# Fitting a nanobody to a mixed surface on peroxiredoxin

A protein surface that mixes greasy and charged side chains sets a binder two tasks. It has to cover the nonpolar groups, and it has to find partners for any polar groups it takes away from water. This site on peroxiredoxin, a peroxide-reducing enzyme, is such a surface, with helices and loops placing phenylalanine and leucine among aspartates and lysine.

The target sequence: MTMEKQVPIVTFRTRVRDESISGPNPYRWEDKTTDDYFSGKRVILFSLPGAFTPICSTFQLPDFESLYVEFKKNGIDDIYCLSVNDAFVMNAWGKSQGLKNVKLIPDGSGEFTRKMGMLVAKDNLGFGLRSWRYAAVINNGVVEGWFEEEGFGDNCATDPYGVSSPQNILKCLKAPAFV

The starting binder, a 126-residue nanobody: QVQLVESGGGLVQAGGSLRLSCAASGNISSFNIMGWYRQTPGSQRELVATIKRGGGGIAGNTNYVDSVKGRFTISGDNAKNTVYLQMSSLKPEDTAVYYCNLLIPDGEDFGVPSYWGQGTQVTVSS

A model of the two together, with the target as the first chain:
């Protein structure tokens, strides 16, 4: 995937709260497209190996949430967290994290991740196909910045984390050459 | 090997102050969480304070248990891989063994391994 690429056109199967549905699961299916998320906005997208996993839940997602306002001050309209997990899992994870600002994108089919060239096997953990860890600055669907963790490959024994961190991306956004 | 060495414990009268230090050594990721837990006999270790440490010192994020807020301050020295717990307005109920903790995002088997120091005794006399 090169820095001049457009994000792929896909449909995401999401679940949204619907107050007309009673009981403990007041949600309905709603399809969201690439344009629904990316059209007309400058956003951070970060993709990670899985909801509820330790680095995702301890460092990356909560740090993006805590720094959301700083990203807004630096020309970012929204921050999206994507994972190869279904909408039920992503919604539960977002609730468990107490998210107020960062939005979760369920790529349960892995279609977006595959078309981005970031789909990897994690059979060594019993995860199946998942996203390699990366982040991107995306403006109106065009990738402006790319932050991929080193060591891309199937069944990596570790979960690298560094360049895709919100701390690193925010530092880069504040540098004169990036703006 | 990762090692944690606590220091600064001791005996102090109620209302007094102590400063605990924890020096981490070994091959340690710049992204980590360091903190302090405490334990009295017969009880589980209790979180006292944590500080998230990012590469290059972009931002620290601190967290405190309610019973120490306003009295204890956690801080770090990134160059020395050292964190401090400044304890003020000490109370007899702060008496415990204080343990340094380090969480590293090394990701082996999707783990965030946790390392512990040997502990340092803090005793607050009434």
């Amino acid at each position: 995937m090169t820095m001049e690429k457009q994000v792929p056109i896909v449909t995401f199967r999401t679940r949204v709260r619907d107050e007309s549905i009673s009981g403990p699961n007041p949600y309905r299916w709603e399809d969201k497209t690439t344009d629904d998320y990316f059209s007309g906005k400058r956003v951070i997208l970060f993709s990670l190996p899985g909801a509820f996993t330790p680095i995702c839940s301890t460092f990356q997602l909560p740090d993006f949430e805590s720094l959301y306002v700083e990203f807004k001050k630096n020309g970012i309209d929204d921050i999206y967290c994507l994972s190869v997990n279904d909408a039920f899992v992503m919604n539960a994870w977002g609730k468990s994290q107490g998210l107020k600002n960062v939005k979760l994108i369920p790529d349960g089919s892995g279609e977006f991740t595959r078309k981005m060239g970031m789909l990897v096997a994690k059979d060594n953990l019993g995860f199946g196909l998942r996203s390699w860890r990366y982040a991107a600055v995306i403006n109106n669907g065009v990738v402006e910045g790319w932050f991929e963790e080193e060591g891309f490959g199937d069944n990596c024994a570790t979960d690298p984390y560094g360049v895709s961190s919100p701390q690193n991306i925010l530092k880069c956004l504040k540098a004169p050459a990036f703006v | 090997q990762v090692q944690l060495v606590e220091s600064g414990g001791g005996l102090v009268q109620a209302g007094g102050s102590l400063r605990l230090s924890c020096a981490a050594s070994g091959n340690i990721s710049s992204f980590n969480i360091m903190g302090w837990y405490r334990q009295t006999p017969g009880s589980q270790r209790e979180l006292v304070a944590t500080i998230k440490r990012g590469g290059g010192g972009i931002a620290g994020n601190t967290n405190y248990v309610d019973s120490v807020k306003g009295r204890f301050t956690i801080s770090g020295d990134n160059a020395k891989n050292t964190v401090y717990l400044q304890m003020s307005s000490l109370k007899p109920e702060d008496t415990a063994v204080y343990y340094c903790n380090l969480l590293i995002p090394d990701g082996e088997d999707f783990g965030v391994p946790s390392y512990w120091g040997q502990g340092t005794q803090v005793t607050v006399s009434s």

Every structure and outcome here was computed, and none was measured. Residues are numbered sequentially along each chain, without an antibody numbering scheme.

In the starting model, the binder's CDR3 loop set F110 among the target's P49, T53, K122, L125, F127 and D159. The binder's I33, P105 and V112 gathered around target F59, while its K52 formed a salt bridge with target D63. A script chose the substitutions, all in the binder, and applied each set to the running best.

## G57D and L103K

G57 in CDR2 had no steady contact with the target, and L103 in CDR3 only grazed target F59. According to the prediction, the pair made the binder better at holding the target, and this mutant became the running best.

Neither new side chain made a steady contact, so any benefit was probably indirect. Elsewhere, binder I58 settled against target D63, and binder D109 against target L125.

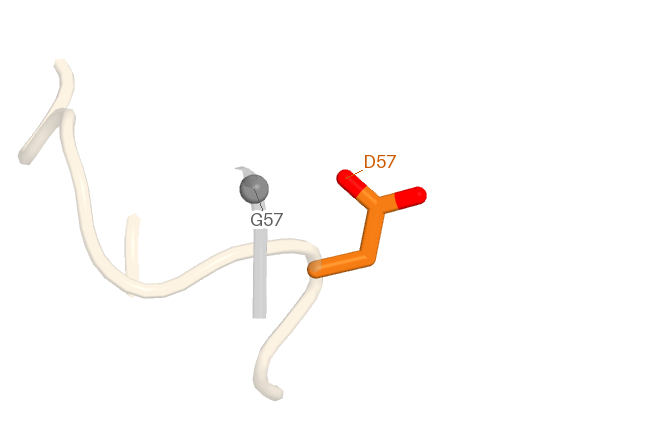
G57D, with the old binder laid onto the new pose and no target residue near enough to draw; close-ups show old side chains in gray, new ones in orange and target residues in blue. Only one of the repeated predictions is pictured each time, with dashes for its possible hydrogen bonds; the text follows the consensus of the predictions, so the two can differ.

## G54Y, D109G and F110Y

G54 in CDR2 had no steady partner. D109 touched target L125 and shared a backbone hydrogen bond with target A157, while F110 occupied its largely nonpolar pocket. Predicted association was strongly disfavored relative to the running best.

No reliable pose emerged to explain why. Glycine at 109 may have loosened the loop that presents the ring.

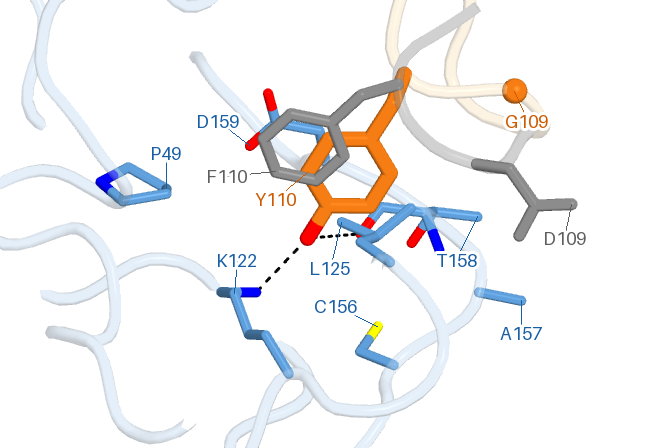
F110Y and D109G near target P49, K122, L125, A157 and D159.

## I104Q, F110Y and S114D

I104 and S114 flanked the contacting stretch of CDR3 without steadily touching the target, whereas F110 lay against target L125 and F127. These substitutions were expected to make binding much weaker.

The binder could not be placed with confidence. Residues outside an interface can still shape a loop, which may have mattered here.

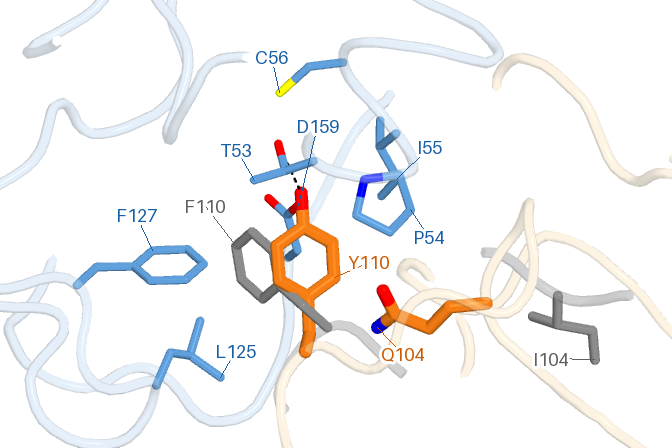
F110Y and I104Q with target T53, P54, I55, L125, F127 and D159.

## I33K, K52A and F110L

I33 in CDR1 rested on target T58 and F59. K52 in CDR2 paired with target D63 and hydrogen-bonded to the backbone of target T58, and F110 filled the pocket. The takeaway for this trio was that predicted binding deteriorated.

In a shifted pose, K33 took over both polar interactions of the old lysine. L110, however, reached only target L125, suggesting that leucine filled the pocket less well than a flat ring.

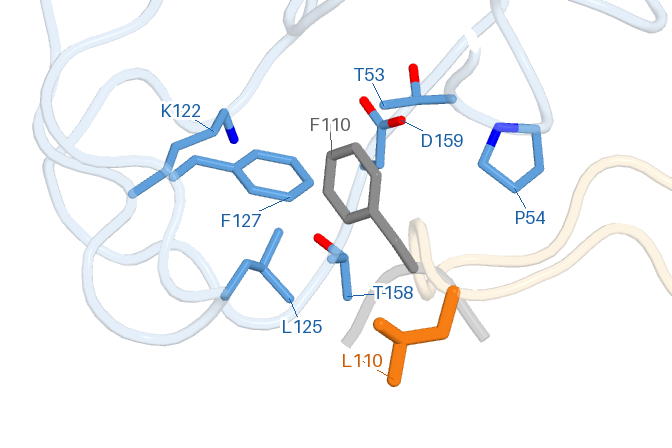
F110L among target T53, P54, K122, L125, F127 and D159.

## I33V, P105G and F110L

I33 and P105 both touched target F59, with the proline also covering target P54 and I55. F110 sat in the neighboring pocket. The complex was predicted to bind far less tightly than the running best.

There was no dependable pose. All three substitutions removed nonpolar bulk, and losing proline probably made CDR3 floppier too.

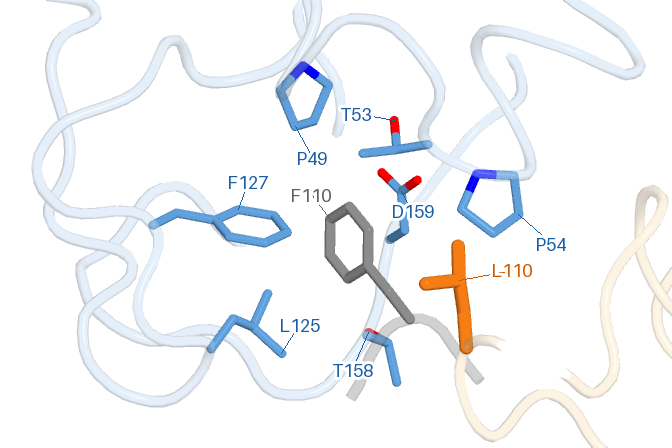
F110L, with the mutant laid onto the earlier pose, near target P49, P54, L125 and F127.

## I58S, D106L and G107T

I58 in CDR2 lay against target D63 and L67. In CDR3, D106 touched target I55 and G107 brushed target A157. In the calculation, this mutant badly underperformed the running best.

Its placement was uncertain. Serine offers little to cover a leucine, and branched threonine may have restricted the loop.

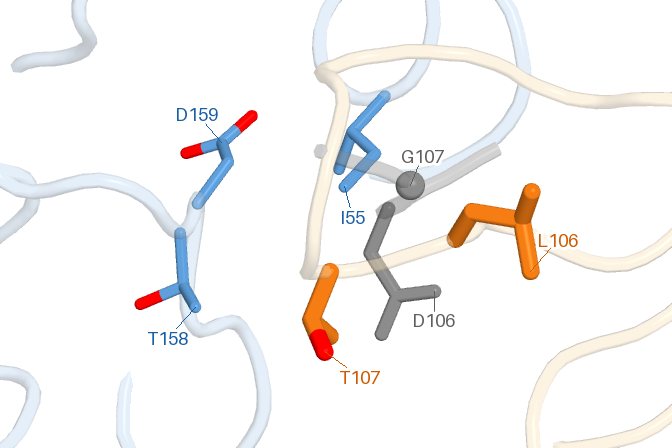
G107T and D106L beside target I55, T158 and D159.

## K52L, G55D and A59N

In CDR2, K52 held target D63 and T58, G55 made a backbone hydrogen bond to target Q167, and A59 skimmed target S66. The prediction made this binder worse at holding the target.

L52 still touched target D63 but could not complement its charge, and N59 had no steady partner. D55 gained a salt bridge with target K171, apparently too little to offset the losses.

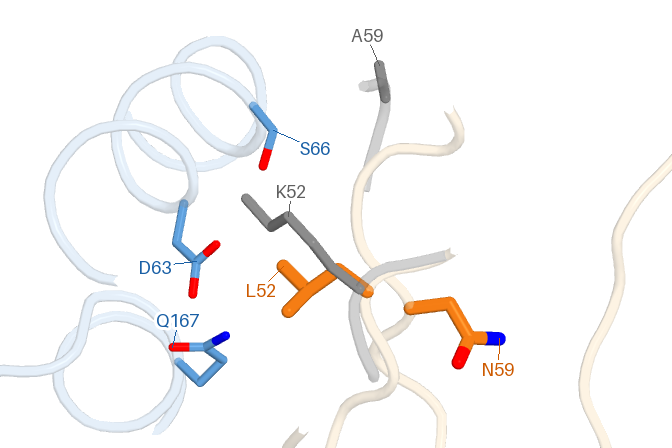
K52L and A59N near target D63, S66 and Q167, with the old binder laid onto the new pose.

## I58M and F110Y

I58 spanned target D63 and L67, and F110 contacted a pocket that included target P54. Modelled association was heavily disfavored relative to the running best.

M58 kept only target L67, and binder G55 lost its hydrogen bond to target Q167. Y110 retained most of the pocket but lost target P54 and gained no hydrogen bond. A poorer fit in both loops may explain the drop.

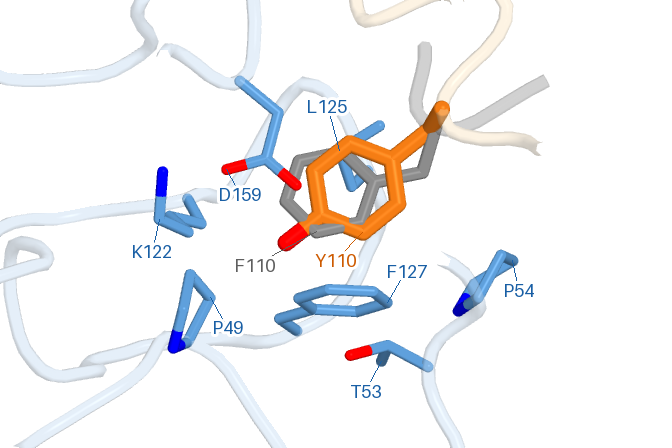
F110Y surrounded by target P49, T53, P54, K122, L125, F127 and D159.

## D109G and F110H

D109 tied the CDR3 backbone to target A157, right beside the pocketed F110. Adding these substitutions was predicted to weaken binding greatly.

G109 made no steady contact, and H110 touched only target L125. Histidine is smaller and more polar than phenylalanine, so it probably suited the pocket poorly, though a looser backbone could share the blame.

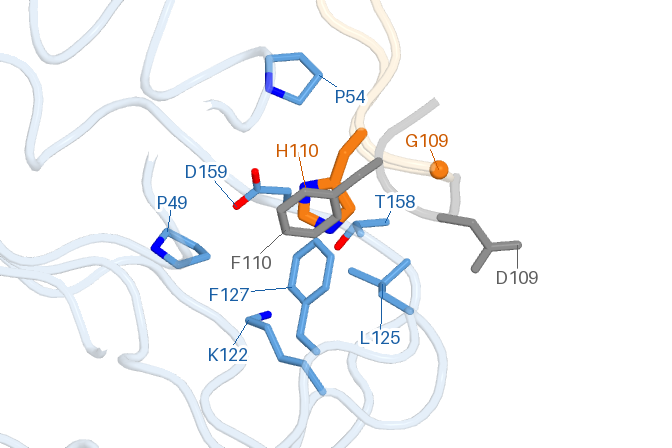
F110H and D109G with target P49, P54, L125, F127 and D159.

## D106V and D109V

These CDR3 aspartates touched target I55 and L125, respectively, and D109 also bonded to the backbone of target A157. Here, computed binding deteriorated sharply.

No trustworthy pose was found. Valine might seem a match for such greasy neighbors, but its branching favors extended backbones and may have distorted the loop.

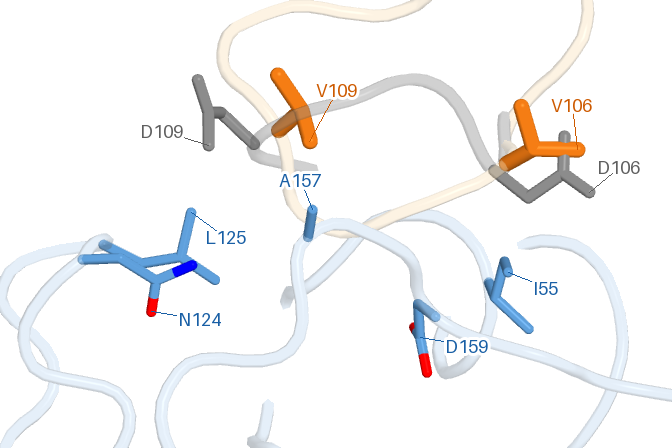
D109V and D106V near target I55, N124, L125, A157 and D159.

## I33Y, G55Q and I58V

I33 covered target T58 and F59, G55 bonded to target Q167, and I58 leaned on target D63 and L67. The resulting complex was expected to be much less tight than the running best.

Without a credible pose, the cause stayed open. Added bulk at 33 or 55 and shorter reach at 58 were all candidates.

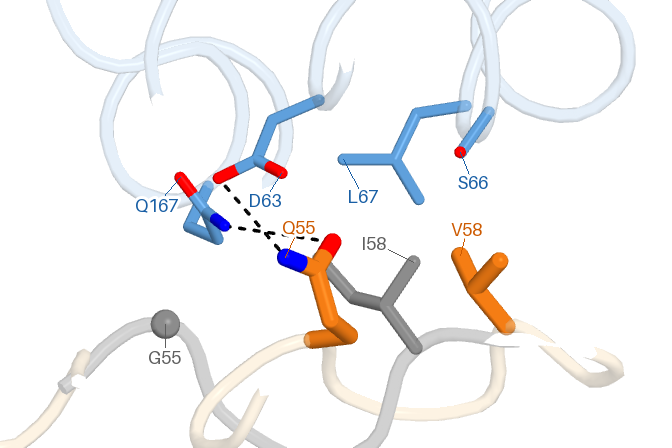
I58V and G55Q alongside target D63, S66, L67 and Q167.

## F31L, I33F and R53F

F31 in CDR1 lay on target F59 and Y161, I33 touched target T58 and F59, and R53 in CDR2 grazed target F59. This mutant underperformed the running best in the prediction.

L31 moved to target Q167, F33 kept only target F59, and F53 found no steady partner. The rearranged side chains seemingly covered the target's aromatic patch less well.

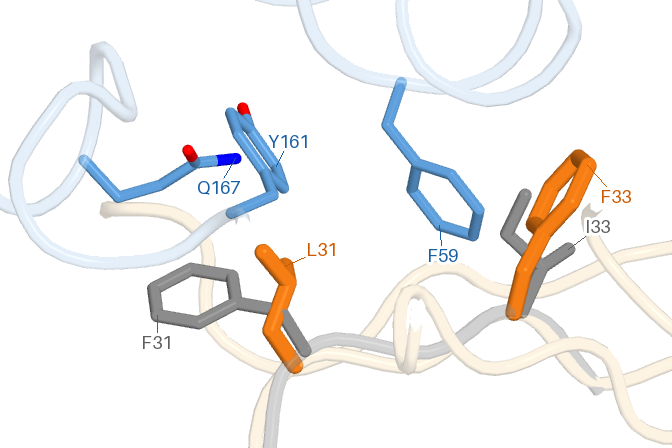
F31L and I33F with target F59, Y161 and Q167, the old binder laid onto the new pose.

## R53K, I58T and F110L

R53 made glancing contact with target F59, I58 met target D63 and L67, and F110 occupied the pocket. According to the prediction, the changes left the binder far worse at holding the target.

The pose was unresolved, but trimming nonpolar contacts in two loops at once was a plausible cause.

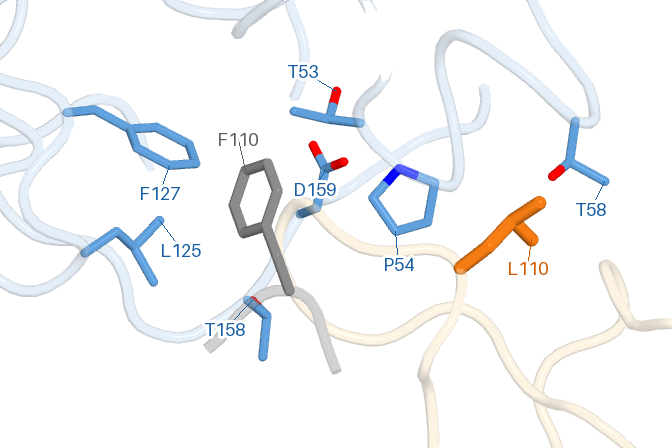
F110L near target T53, P54, L125 and F127, with the mutant laid onto the earlier pose.

## N32Q, I58V and G107S

N32 in CDR1 brushed target F59, I58 rested on target D63 and L67, and G107 skimmed target A157. Computed association was strongly disfavored against the running best.

Q32 remained peripheral, V58 touched target L67 and Q167, and S107 gained a backbone hydrogen bond with target D159. Binder I33, K52 and G55 each lost a contact, so small shifts across the interface may have outweighed the new bond.

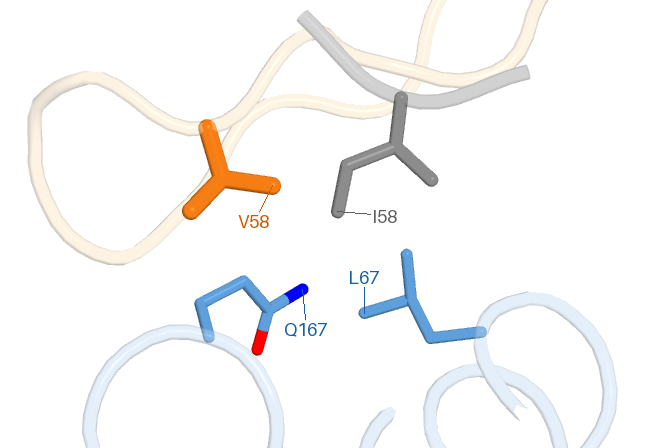
I58V beside target L67 and Q167, with the old binder laid onto the new pose.

## R53M, D106N and F110Y

R53 grazed target F59, D106 touched target I55, and F110 sat in the pocket without a hydrogen bond. Together, these substitutions were expected to make binding tighter, and the mutant became the running best.

Y110 kept the ring's contacts and added a hydrogen bond to target K122. N106 touched target D159 as well as I55, perhaps because removing its negative charge eased repulsion. M53 remained peripheral. Tyrosine had also appeared in poorly ranked mutants, so any benefit from it probably depended on the accompanying substitutions.

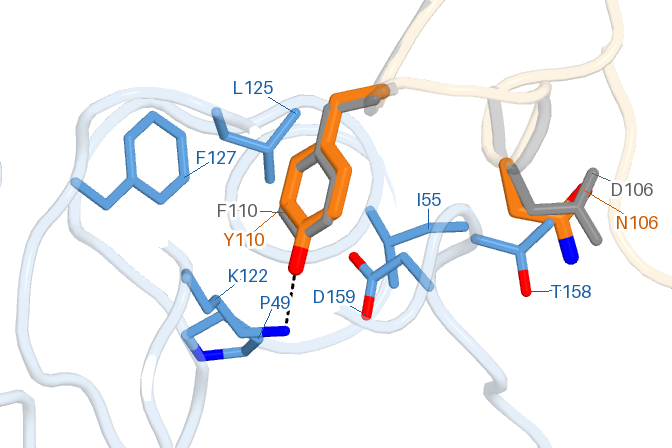
F110Y and D106N with target P49, I55, K122, L125, F127 and D159.

## I33F and Y110F

I33 lay against target T58 and F59, and Y110 filled the pocket while bonding to target K122. The takeaway was a steep decline in predicted binding.

Both phenylalanines kept their predecessors' nonpolar contacts, but the bond to target K122 vanished, and binder I58 lost target L67 and Q167. Either the missing hydroxyl or crowding at 33 could have contributed.

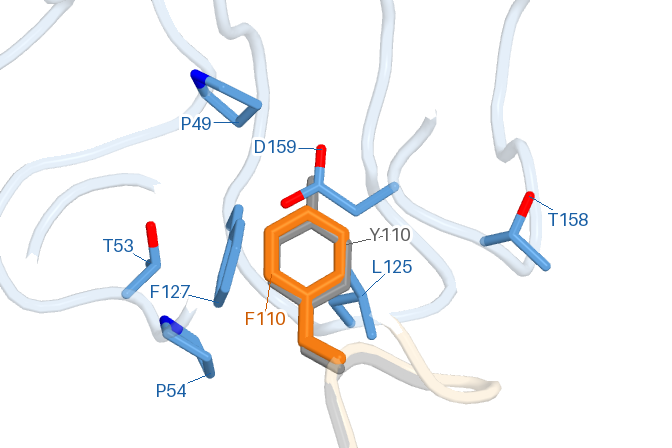
Y110F among target P49, T53, P54, L125, F127 and D159.

## N32L, I58V and Y110F

N32 skimmed target F59, I58 reached target D63, L67 and Q167, and Y110 bonded to target K122. This complex was modelled as binding far less tightly than the running best.

L32 stayed marginal, V58 had no steady contact, and F110 filled the pocket without the hydrogen bond. The losses at 58 and 110 probably both counted.

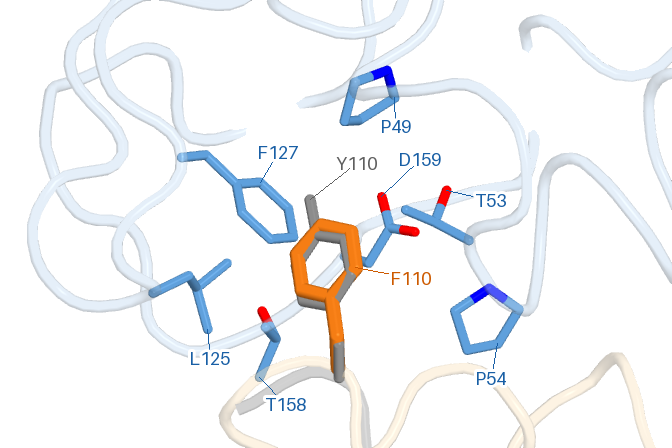
Y110F in the pocket formed by target P49, T53, P54, L125 and F127.

## What this target wants from a binder

The best design carried R53M, G57D, L103K, D106N and F110Y. It ranked far above the starting nanobody, with a moderately confident predicted interface.

Its sequence: QVQLVESGGGLVQAGGSLRLSCAASGNISSFNIMGWYRQTPGSQRELVATIKMGGGDIAGNTNYVDSVKGRFTISGDNAKNTVYLQMSSLKPEDTAVYYCNLKIPNGEDYGVPSYWGQGTQVTVSS

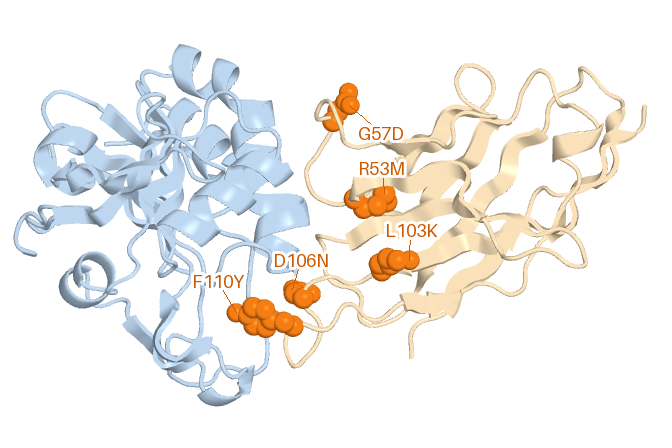
The whole final complex, with the target in pale blue, the binder in pale orange and side chains that differ from the start as orange spheres.

Because substitutions always came in groups, each preference is an inference. The predictions favor a large aromatic ring at binder position 110, against target P49, P54, L125 and F127. Tyrosine suited it best when its hydroxyl reached target K122. Nearby, they favor neutral, polar N106 beside target D159, and keeping D109, whose backbone pairs with target A157.

Around target F59, the models favor the binder's nonpolar F31, I33 and P105. In CDR2, they favor K52 for its charge pairing with target D63, glycine at 55 beside target Q167, and isoleucine at 58 against target L67.

The changes to avoid, on these predictions, are leucine or histidine at 110, glycine or valine at 109, aromatic rings at 33 and replacements for I58, all of which appeared only in mutants that ranked lower.